The target was 8-oxo-dGTP diphosphatase from Gammaproteobacteria, an enzyme that clears an oxidized nucleotide from the pool of DNA precursors.

The target sequence, possibly a single domain, was: MAQSIVQIIFIRDSLILLGFRQNTKSYDQLWGFPAGRIELGEQPQASALRESLEEVAVEPINLSFLTQLSDPNVDCQHYVYVCDDWKGEIKNAEPYLCREVCWFDIEHLPTDCTPTTQSVIVELRRYLATAYLI

Its site was occupied by a 72-residue minibinder with the starting sequence: SEENVRVKFKVGGREYRRSAVYDPEEGRIRLRIHDEEIDKEELLEALRKVVKELENKVIIDVVLNGKEYVVR

Predicted structure:
Amino acid sequence: MAQSIVQIIFIRDSLILLGFRQNTKSYDQLWGFPAGRIELGEQPQASALRESLEEVAVEPINLSFLTQLSDPNVDCQHYVYVCDDWKGEIKNAEPYLCREVCWFDIEHLPTDCTPTTQSVIVELRRYLATAYLI
Amino acid sequence: SEENVRVKFKVGGREYRRSAVYDPEEGRIRLRIHDEEIDKEELLEALRKVVKELENKVIIDVVLNGKEYVVR
């Protein structure tokens, strides 16, 4: 079966959180969103909550589904969520697999991002360009 | 069916931009906020203005720091 992955976009004041991947089989030494495997029997939104605590030590208050996309190089599906409010302070909670986490302006991202990061940014910009209800 | 929407409002001179869930069949917006420095009464008044700008056609269910309020 194809793998299912959740990605979480933490966003604040047009800054997004990326982590620098290390000791990973795929996309090693690249920036990417906090991400993890969706476990057997787990819904993607539940996985996003769990992975947020495990990887960056926060409890999401808002999680909005952004998109689902196929990885261009690995047989897996990515379910992507946006989190614009959370409880706790973001920190690197998985230092073996992530060298560091940093905030980036969505207009000035590092060039060494995972391929799915680039695809997700296109969708995020579209989402952010949507008019507010008020 | 429910849809993701974005709301914008000001409390104490600070602008907040938050995702929320809109249920068009019930006319409800569900909004969750975690901010221990926000003044509850100022938030509820700001959301009341949002309801007025939407011609009183929606109700806002807001959860502020785990506590639920209804804005009409």

All structures and binding outcomes described here were computed, and none was measured. On the target, the site comprised Ile61 to Leu66, Asp84 to Lys87, and a largely hydrophobic C-terminal stretch from Tyr127 to Ile134, where a helix gave way to a tail. The binder met this stretch mainly with its first strand and its helix, while its second and third strands and a loop reached the other segments. Each mutant was made from the running best and compared with it.

Val21Gln + Glu53Ser gave a better predicted binder and became the running best. On the binder's second strand, Val21 had lacked a stable partner, whereas glutamine just reached target Ser64. In the helix, Glu53 had rested against target Ile134, which serine only grazed. A backbone hydrogen bond to target Asn62 also passed from binder Arg32 to Ser19. Removing a negative charge near the end of the target chain may have helped, but neither swap was tested alone.

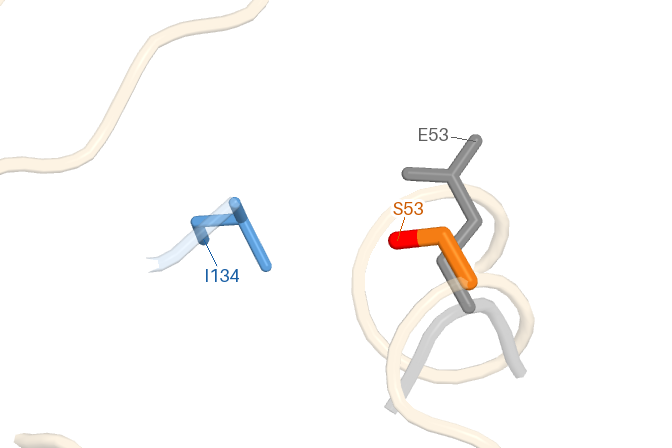
Glu53Ser beside target Ile134, with the old side chain in gray, the new one in orange and the target in blue. Dashes in these pictures mark polar contacts in a single prediction; the text counts only contacts that most of the models share.

For Val5Phe + Ile33Phe, the predicted change in binding was a large decrease. Binder Val5, on the first strand, had lain against target Leu133, and Ile33, on the third, had brushed target Ile61 and Asp85. The mutant could not be placed reliably, perhaps because one or both aromatic rings were too bulky.

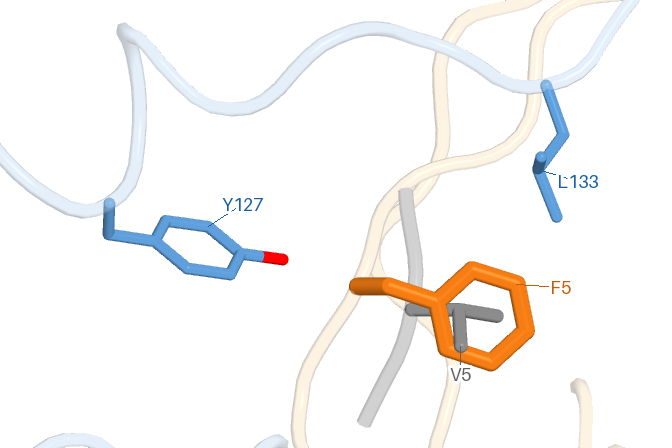
Val5Phe with target Tyr127 and Leu133.

Val7Tyr + Val50Ile left the binder weaker in the prediction. Val7, on its first strand, had lightly touched target Tyr132 and Ile134, while Val50, in its helix, had packed against that same isoleucine. No dependable complex emerged. Both swaps added volume beside the target's tail, making crowding a plausible cause.

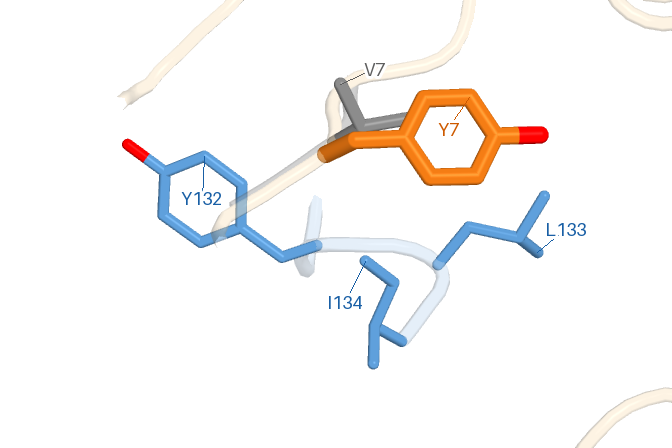
Val7Tyr with target Tyr132, Leu133 and Ile134.

Against the target, Lys8Arg was predicted to perform worse than the running best. Binder Lys8 had extended from the first strand to lie against target Tyr132, and with arginine the binding geometry became uncertain. Since the charge was conserved, the flexible lysine chain may have fitted this ring better than a broad guanidinium group.

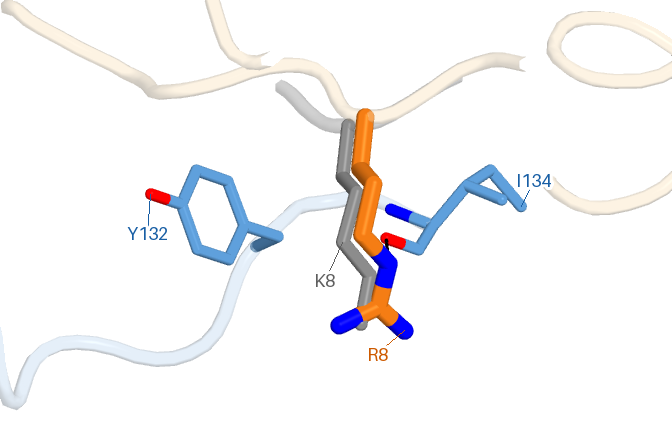
Lys8Arg near target Tyr132 and Ile134.

The calculations indicated that Ser19Thr + Ile29Lys disfavored complex formation. On the binder's second strand, Ser19 had hydrogen-bonded to target Tyr127 and, through its backbone, to target Asn62 and Asp84. Ile29, on the third strand, had covered target Leu133. A charge beside that leucine could be costly, although there was no trustworthy pose from which to judge either swap.

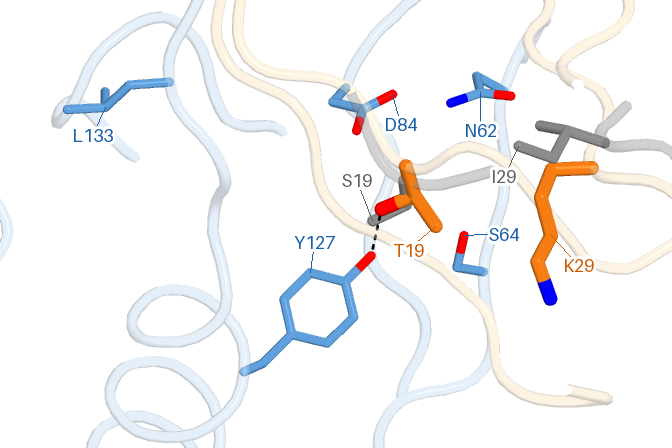
Ser19Thr + Ile29Lys among target Asn62, Ser64, Asp84, Tyr127 and Leu133.

Arg18Asn + Leu54Trp yielded a binder expected to grip the target far less firmly. Arg18, on its second strand, had formed a salt bridge with target Asp85, and Leu54, in its helix, had met target Leu133. The mutant found no convincing placement. Asparagine cannot preserve an ion pair and tryptophan needs much more room than leucine, so either could have contributed.

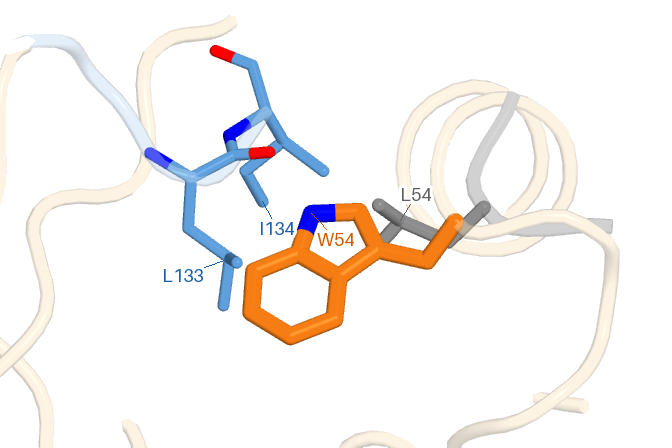
Leu54Trp, overlaid on the earlier design's pose, with target Leu133 and Ile134.

Arg6Asn + Arg32Leu made a far worse predicted binder. From the binder's first strand, Arg6 had packed among target Tyr127, Leu128 and Tyr132, hydrogen-bonding to Tyr132 and to the backbone of Leu128 and Thr130. Binder Arg32, on the third strand, had leaned on target Ile61 and bonded to its backbone. The new contacts were unresolved, but neither replacement offers arginine's combination of reach and hydrogen-bond donors.

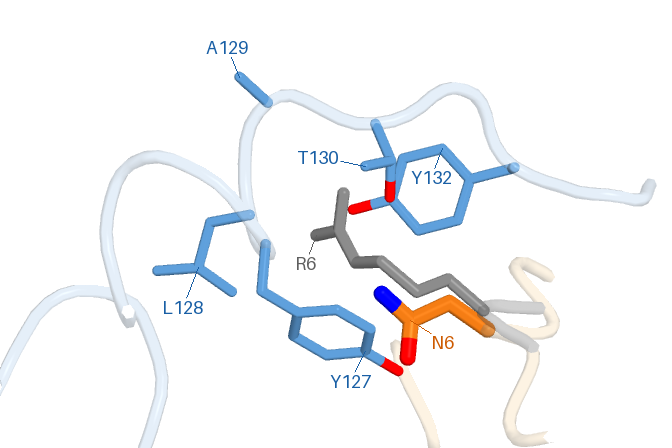
Arg6Asn, overlaid on the earlier design's pose, with target Tyr127 to Thr130 and Tyr132.

Computed binding fell sharply with Asn4Arg + His34Arg. Asn4, on the binder's first strand, had hydrogen-bonded to the backbone of target Phe65. His34, in a binder loop, had sat against target Ile61 and Lys87, with its backbone bonded to target Asp85. Without a credible model of the complex, the effects of the two long, cationic replacements could not be distinguished.

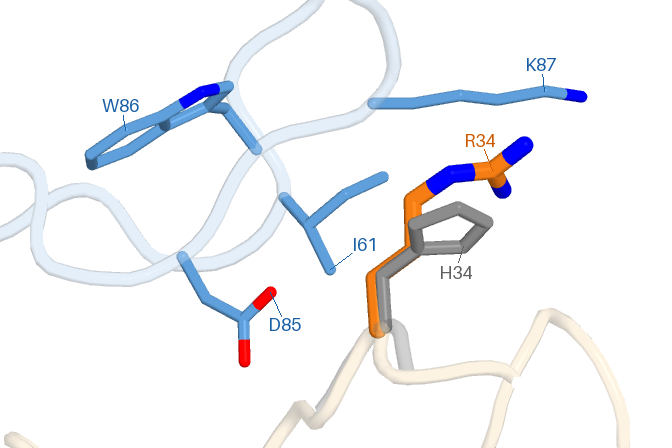
His34Arg, overlaid on the earlier design's pose, with target Ile61, Asp85, Trp86 and Lys87.

Val7Ala left the binder stronger in the prediction and was carried forward. Valine had only skimmed target Tyr132 and Ile134, yet the smaller alanine packed against Ile134. Binder Tyr22 also gained contact with target Leu133, and binder Arg32 with target Asn62. In this background, trimming the side chain may have let the surfaces settle together.

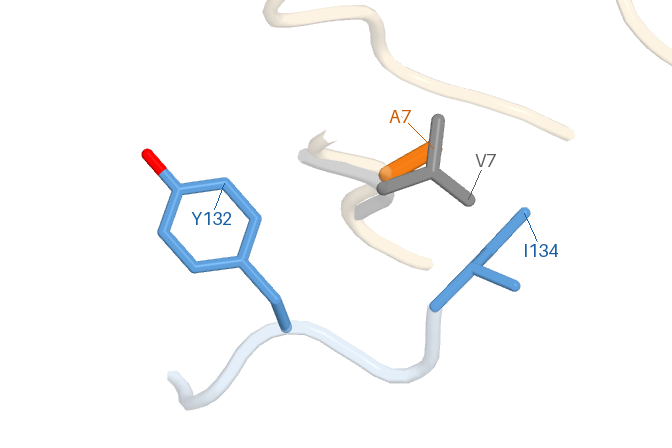
Val7Ala beside target Tyr132 and Ile134.

The Asn4Asp + Arg32His mutant performed far worse than the running best in the calculations. Binder Asn4 had bonded to the backbone of target Phe65 and rested on target Tyr127, while binder Arg32 had lain across target Ile61 and Asn62. No reliable pose was obtained. Aspartate lacks asparagine's amide donor and histidine lacks arginine's length, and either deficit might have mattered.

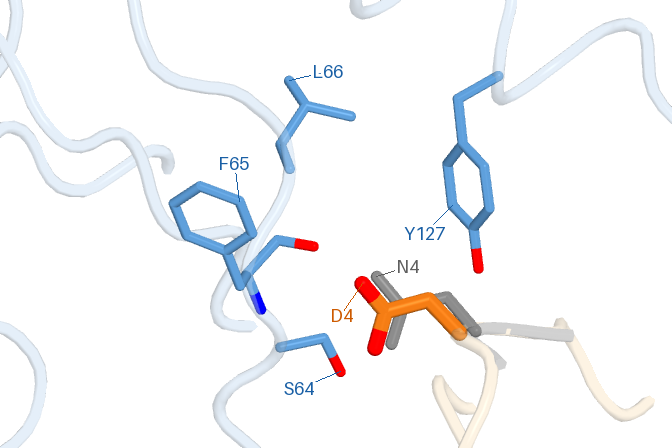
Asn4Asp, overlaid on the earlier design's pose, with target Ser64, Phe65, Leu66 and Tyr127.

Modelling indicated that Arg6Gly + Ser19Glu strongly disfavored the complex. Glycine removed the binder side chain that had engaged target Tyr127, Leu128, Thr130 and Tyr132, and it generally destabilizes strands. Glutamate replaced a small hydroxyl-bearing residue with an acid near target Asp84. Lost packing and charge repulsion were both plausible, though the mutant's position remained uncertain.

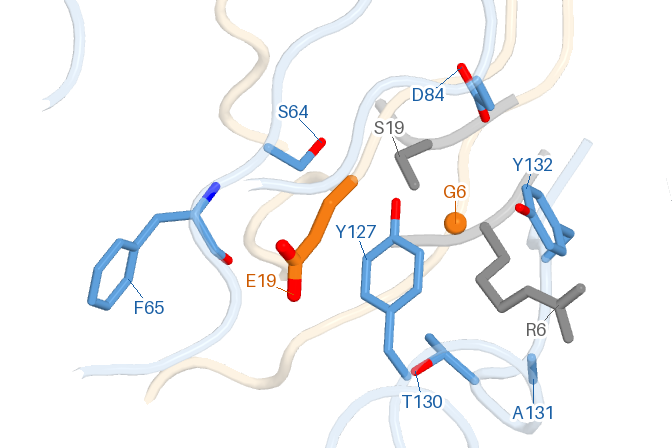
Arg6Gly + Ser19Glu with target residues including Asp84, Tyr127, Thr130 and Tyr132.

Ser19Thr alone yielded a binder predicted to grip more firmly, and it became the running best. Threonine kept serine's hydrogen bonds to target Asn62, Asp84 and Tyr127 and added packing against target Ser64 and Tyr127, presumably through its extra methyl group. This pointed to Ile29Lys as the liability in the earlier pair, although binder position 7 had changed in the meantime.

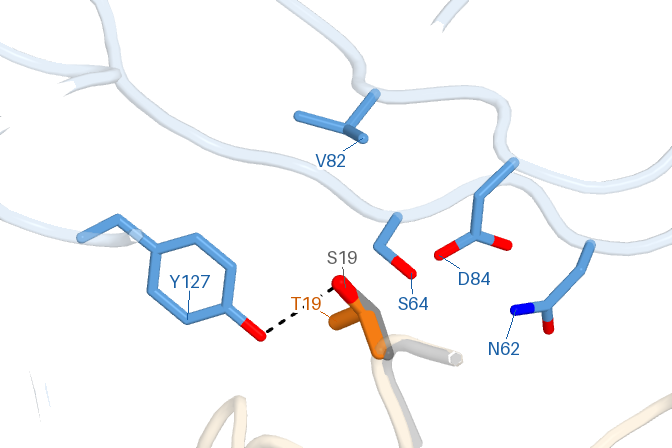
Ser19Thr among target Asn62, Ser64, Val82, Asp84 and Tyr127.

Ala7Val + Val50Ile produced a far better predicted binder, and both swaps were kept. The restored Val7 packed against target Leu133, where alanine had met Ile134, and the larger Ile50 maintained the helix's contact with target Ile134. Binder Lys8 gained a backbone-to-backbone hydrogen bond with target Leu133 and contact with Ile134, and binder Arg17 met target Tyr132. Some contacts lapsed, including that of binder Ile29 with target Ile134. The tail appeared to have found a better seat, suggesting that the preferred size at position 7 depended on its neighbors.

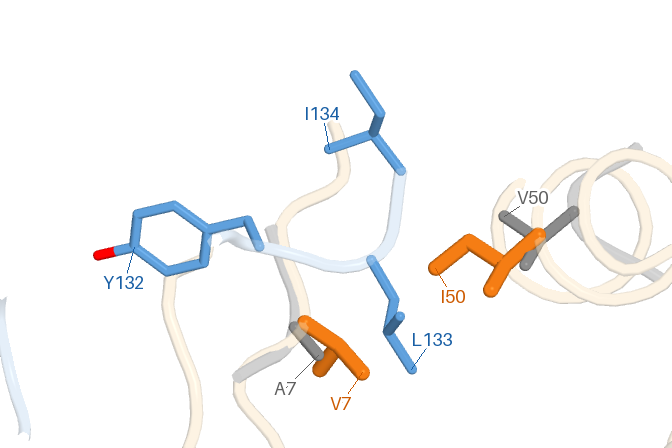
Ala7Val + Val50Ile with target Tyr132, Leu133 and Ile134.

Predicted binding decreased greatly with Leu31Asn. This third-strand binder leucine had made only glancing contact with target Asn62, and asparagine made none that persisted. The pose nevertheless shifted: binder Asn4 lost target Phe65 and Tyr127, and binder Arg18 lost its packing against target Asp84, despite gains elsewhere. The leucine may have supported the binder's own fold in a way that a polar residue could not.

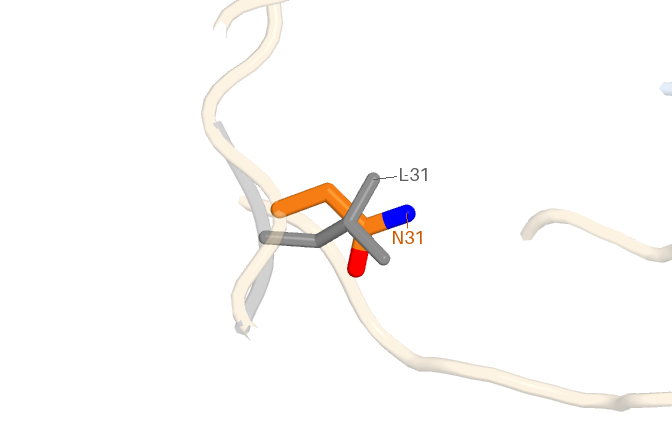
Leu31Asn, with the old binder overlaid on the new pose and no target residue near enough to draw.

Ile50Gln weakened the binder's predicted hold. Glutamine still reached target Ile134, but the packing of binder Val7 and the backbone bond of binder Lys8 both moved from target Leu133 to Ile134. A polar amide was probably a poorer partner for the hydrophobic tail and altered its alignment with the first strand.

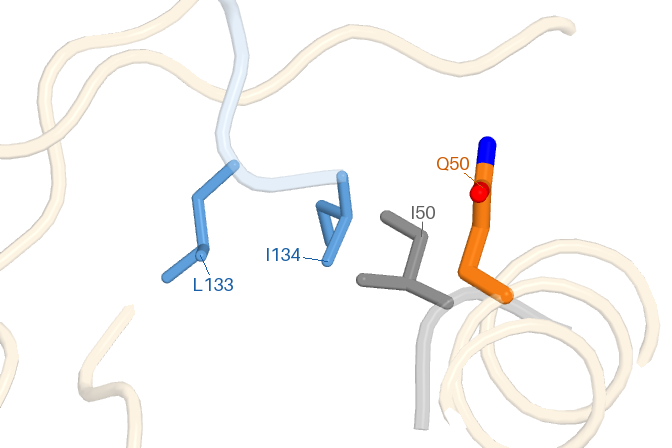
Ile50Gln beside target Leu133 and Ile134.

On its own, His34Arg was predicted to perform far worse than the running best. Arginine retained the packing against target Ile61 and Lys87 and the backbone bond to target Asp85, so the contacts did not explain the loss. Repulsion from target Lys87 was one possibility, and a better fit for the compact histidine ring was another.

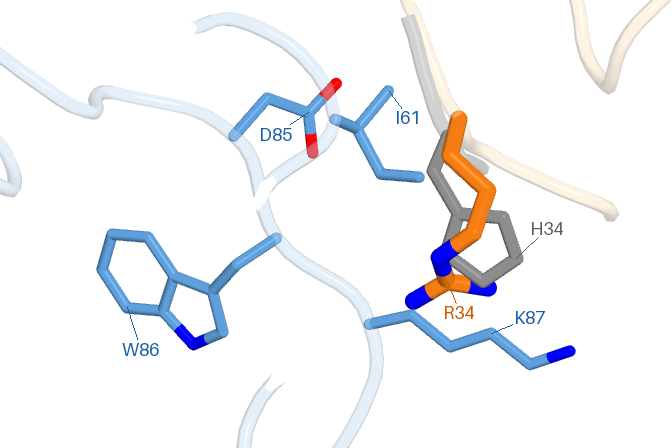
His34Arg with target Ile61, Asp85, Trp86 and Lys87.

According to the calculations, Asn4Arg + Arg17Asn strongly disfavored binding. Binder Arg4 kept the contacts with target Phe65 and Tyr127 and added Leu66, while Asn17, on the second strand, still touched target Tyr132. Binder Gln21 lost a hydrogen bond to target Ser64 as Thr19 gained one to target Asp84. These modest changes did not readily account for so large a decline.

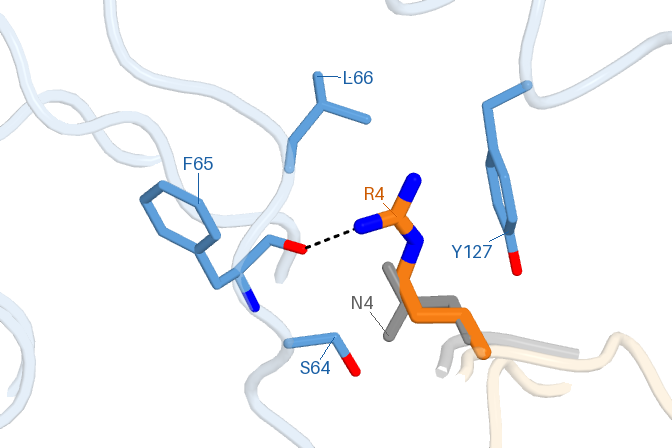
Asn4Arg with target Ser64, Phe65, Leu66 and Tyr127.

Val5Ile + Ser53Lys yielded a binder with a looser predicted grip. Its position 5 exchanged packing against target Leu133 for a backbone bond to target Tyr127. Lys53 lay against target Ile134 but lacked serine's hydrogen bond to that residue's backbone, and binder Lys8 lost its backbone pairing with target Leu133. Together, the swaps seemed to unsettle the tail.

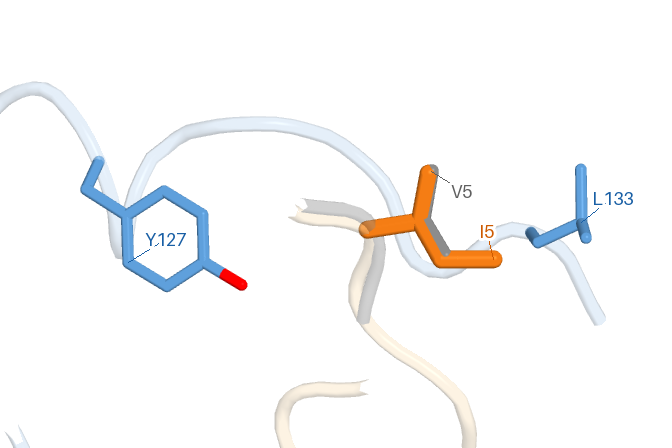
Val5Ile near target Tyr127 and Leu133.

Ile33Gln + Ser53Met gave a far worse binder in the prediction. Binder Ile33 had been at the margin of target Ile61 and Asp85, and Ser53 had bonded to the backbone of target Ile134. No pose could be assigned with confidence. Methionine cannot replace that hydroxyl, and glutamine may have disturbed packing within the binder, but their effects were not separated.

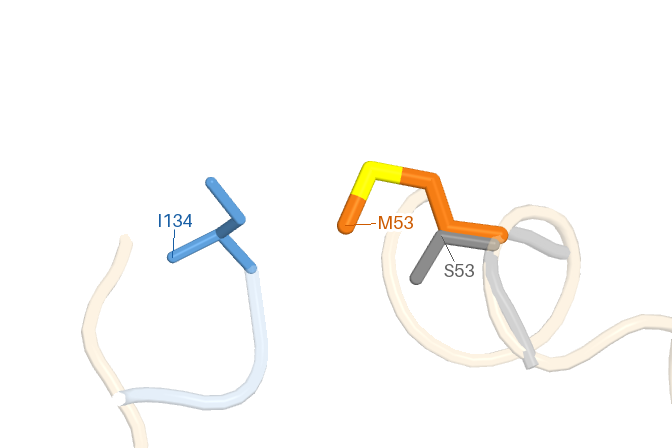
Ser53Met, overlaid on the earlier design's pose, beside target Ile134.

The best design overall carried Ser19Thr + Val21Gln + Val50Ile + Glu53Ser, with position 7 back at valine. It was predicted to bind far better than the starting design, through a confidently modelled interface.

Its sequence was: SEENVRVKFKVGGREYRRTAQYDPEEGRIRLRIHDEEIDKEELLEALRKIVKSLENKVIIDVVLNGKEYVVR

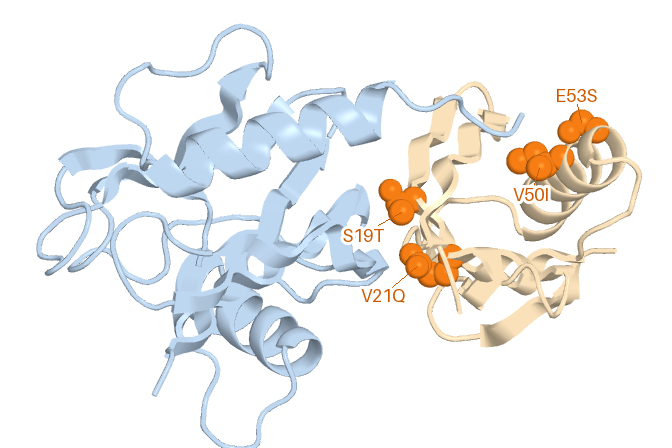
The final complex, with the target in pale blue, the binder in pale orange and side chains that differ from the start as orange spheres.

Taken together, the predictions favored a binder that held the target's tail by backbone pairing and aliphatic packing. Binder Arg6 and Lys8 paired with the backbone of target Leu133 and lay against target Tyr132, with Arg6 also bonding to the end of the target's helix. Binder Val5, Val7 and Leu54 surrounded target Leu133, while target Ile134 was best served by isoleucine at binder position 50 and, on the evidence of paired swaps, a small hydroxyl at 53. Across the rest of the site, the favored binder offered an amide at 4 to target Phe65, a cation at 18 to target Asp85, threonine at 19 to target Tyr127, glutamine at 21 to target Ser64, and arginine at 32 and histidine at 34 to target Ile61.

Single swaps argued against arginine at binder positions 8 and 34 and against polar amides at 31 and 50. Paired swaps argued, less specifically, against aromatic bulk or a lysine at 29 beside the tail, acids at 4 and 19, and shortening the interface arginines. The predictions generally favored small adjustments in size that improved packing while preserving the existing hydrogen bonds.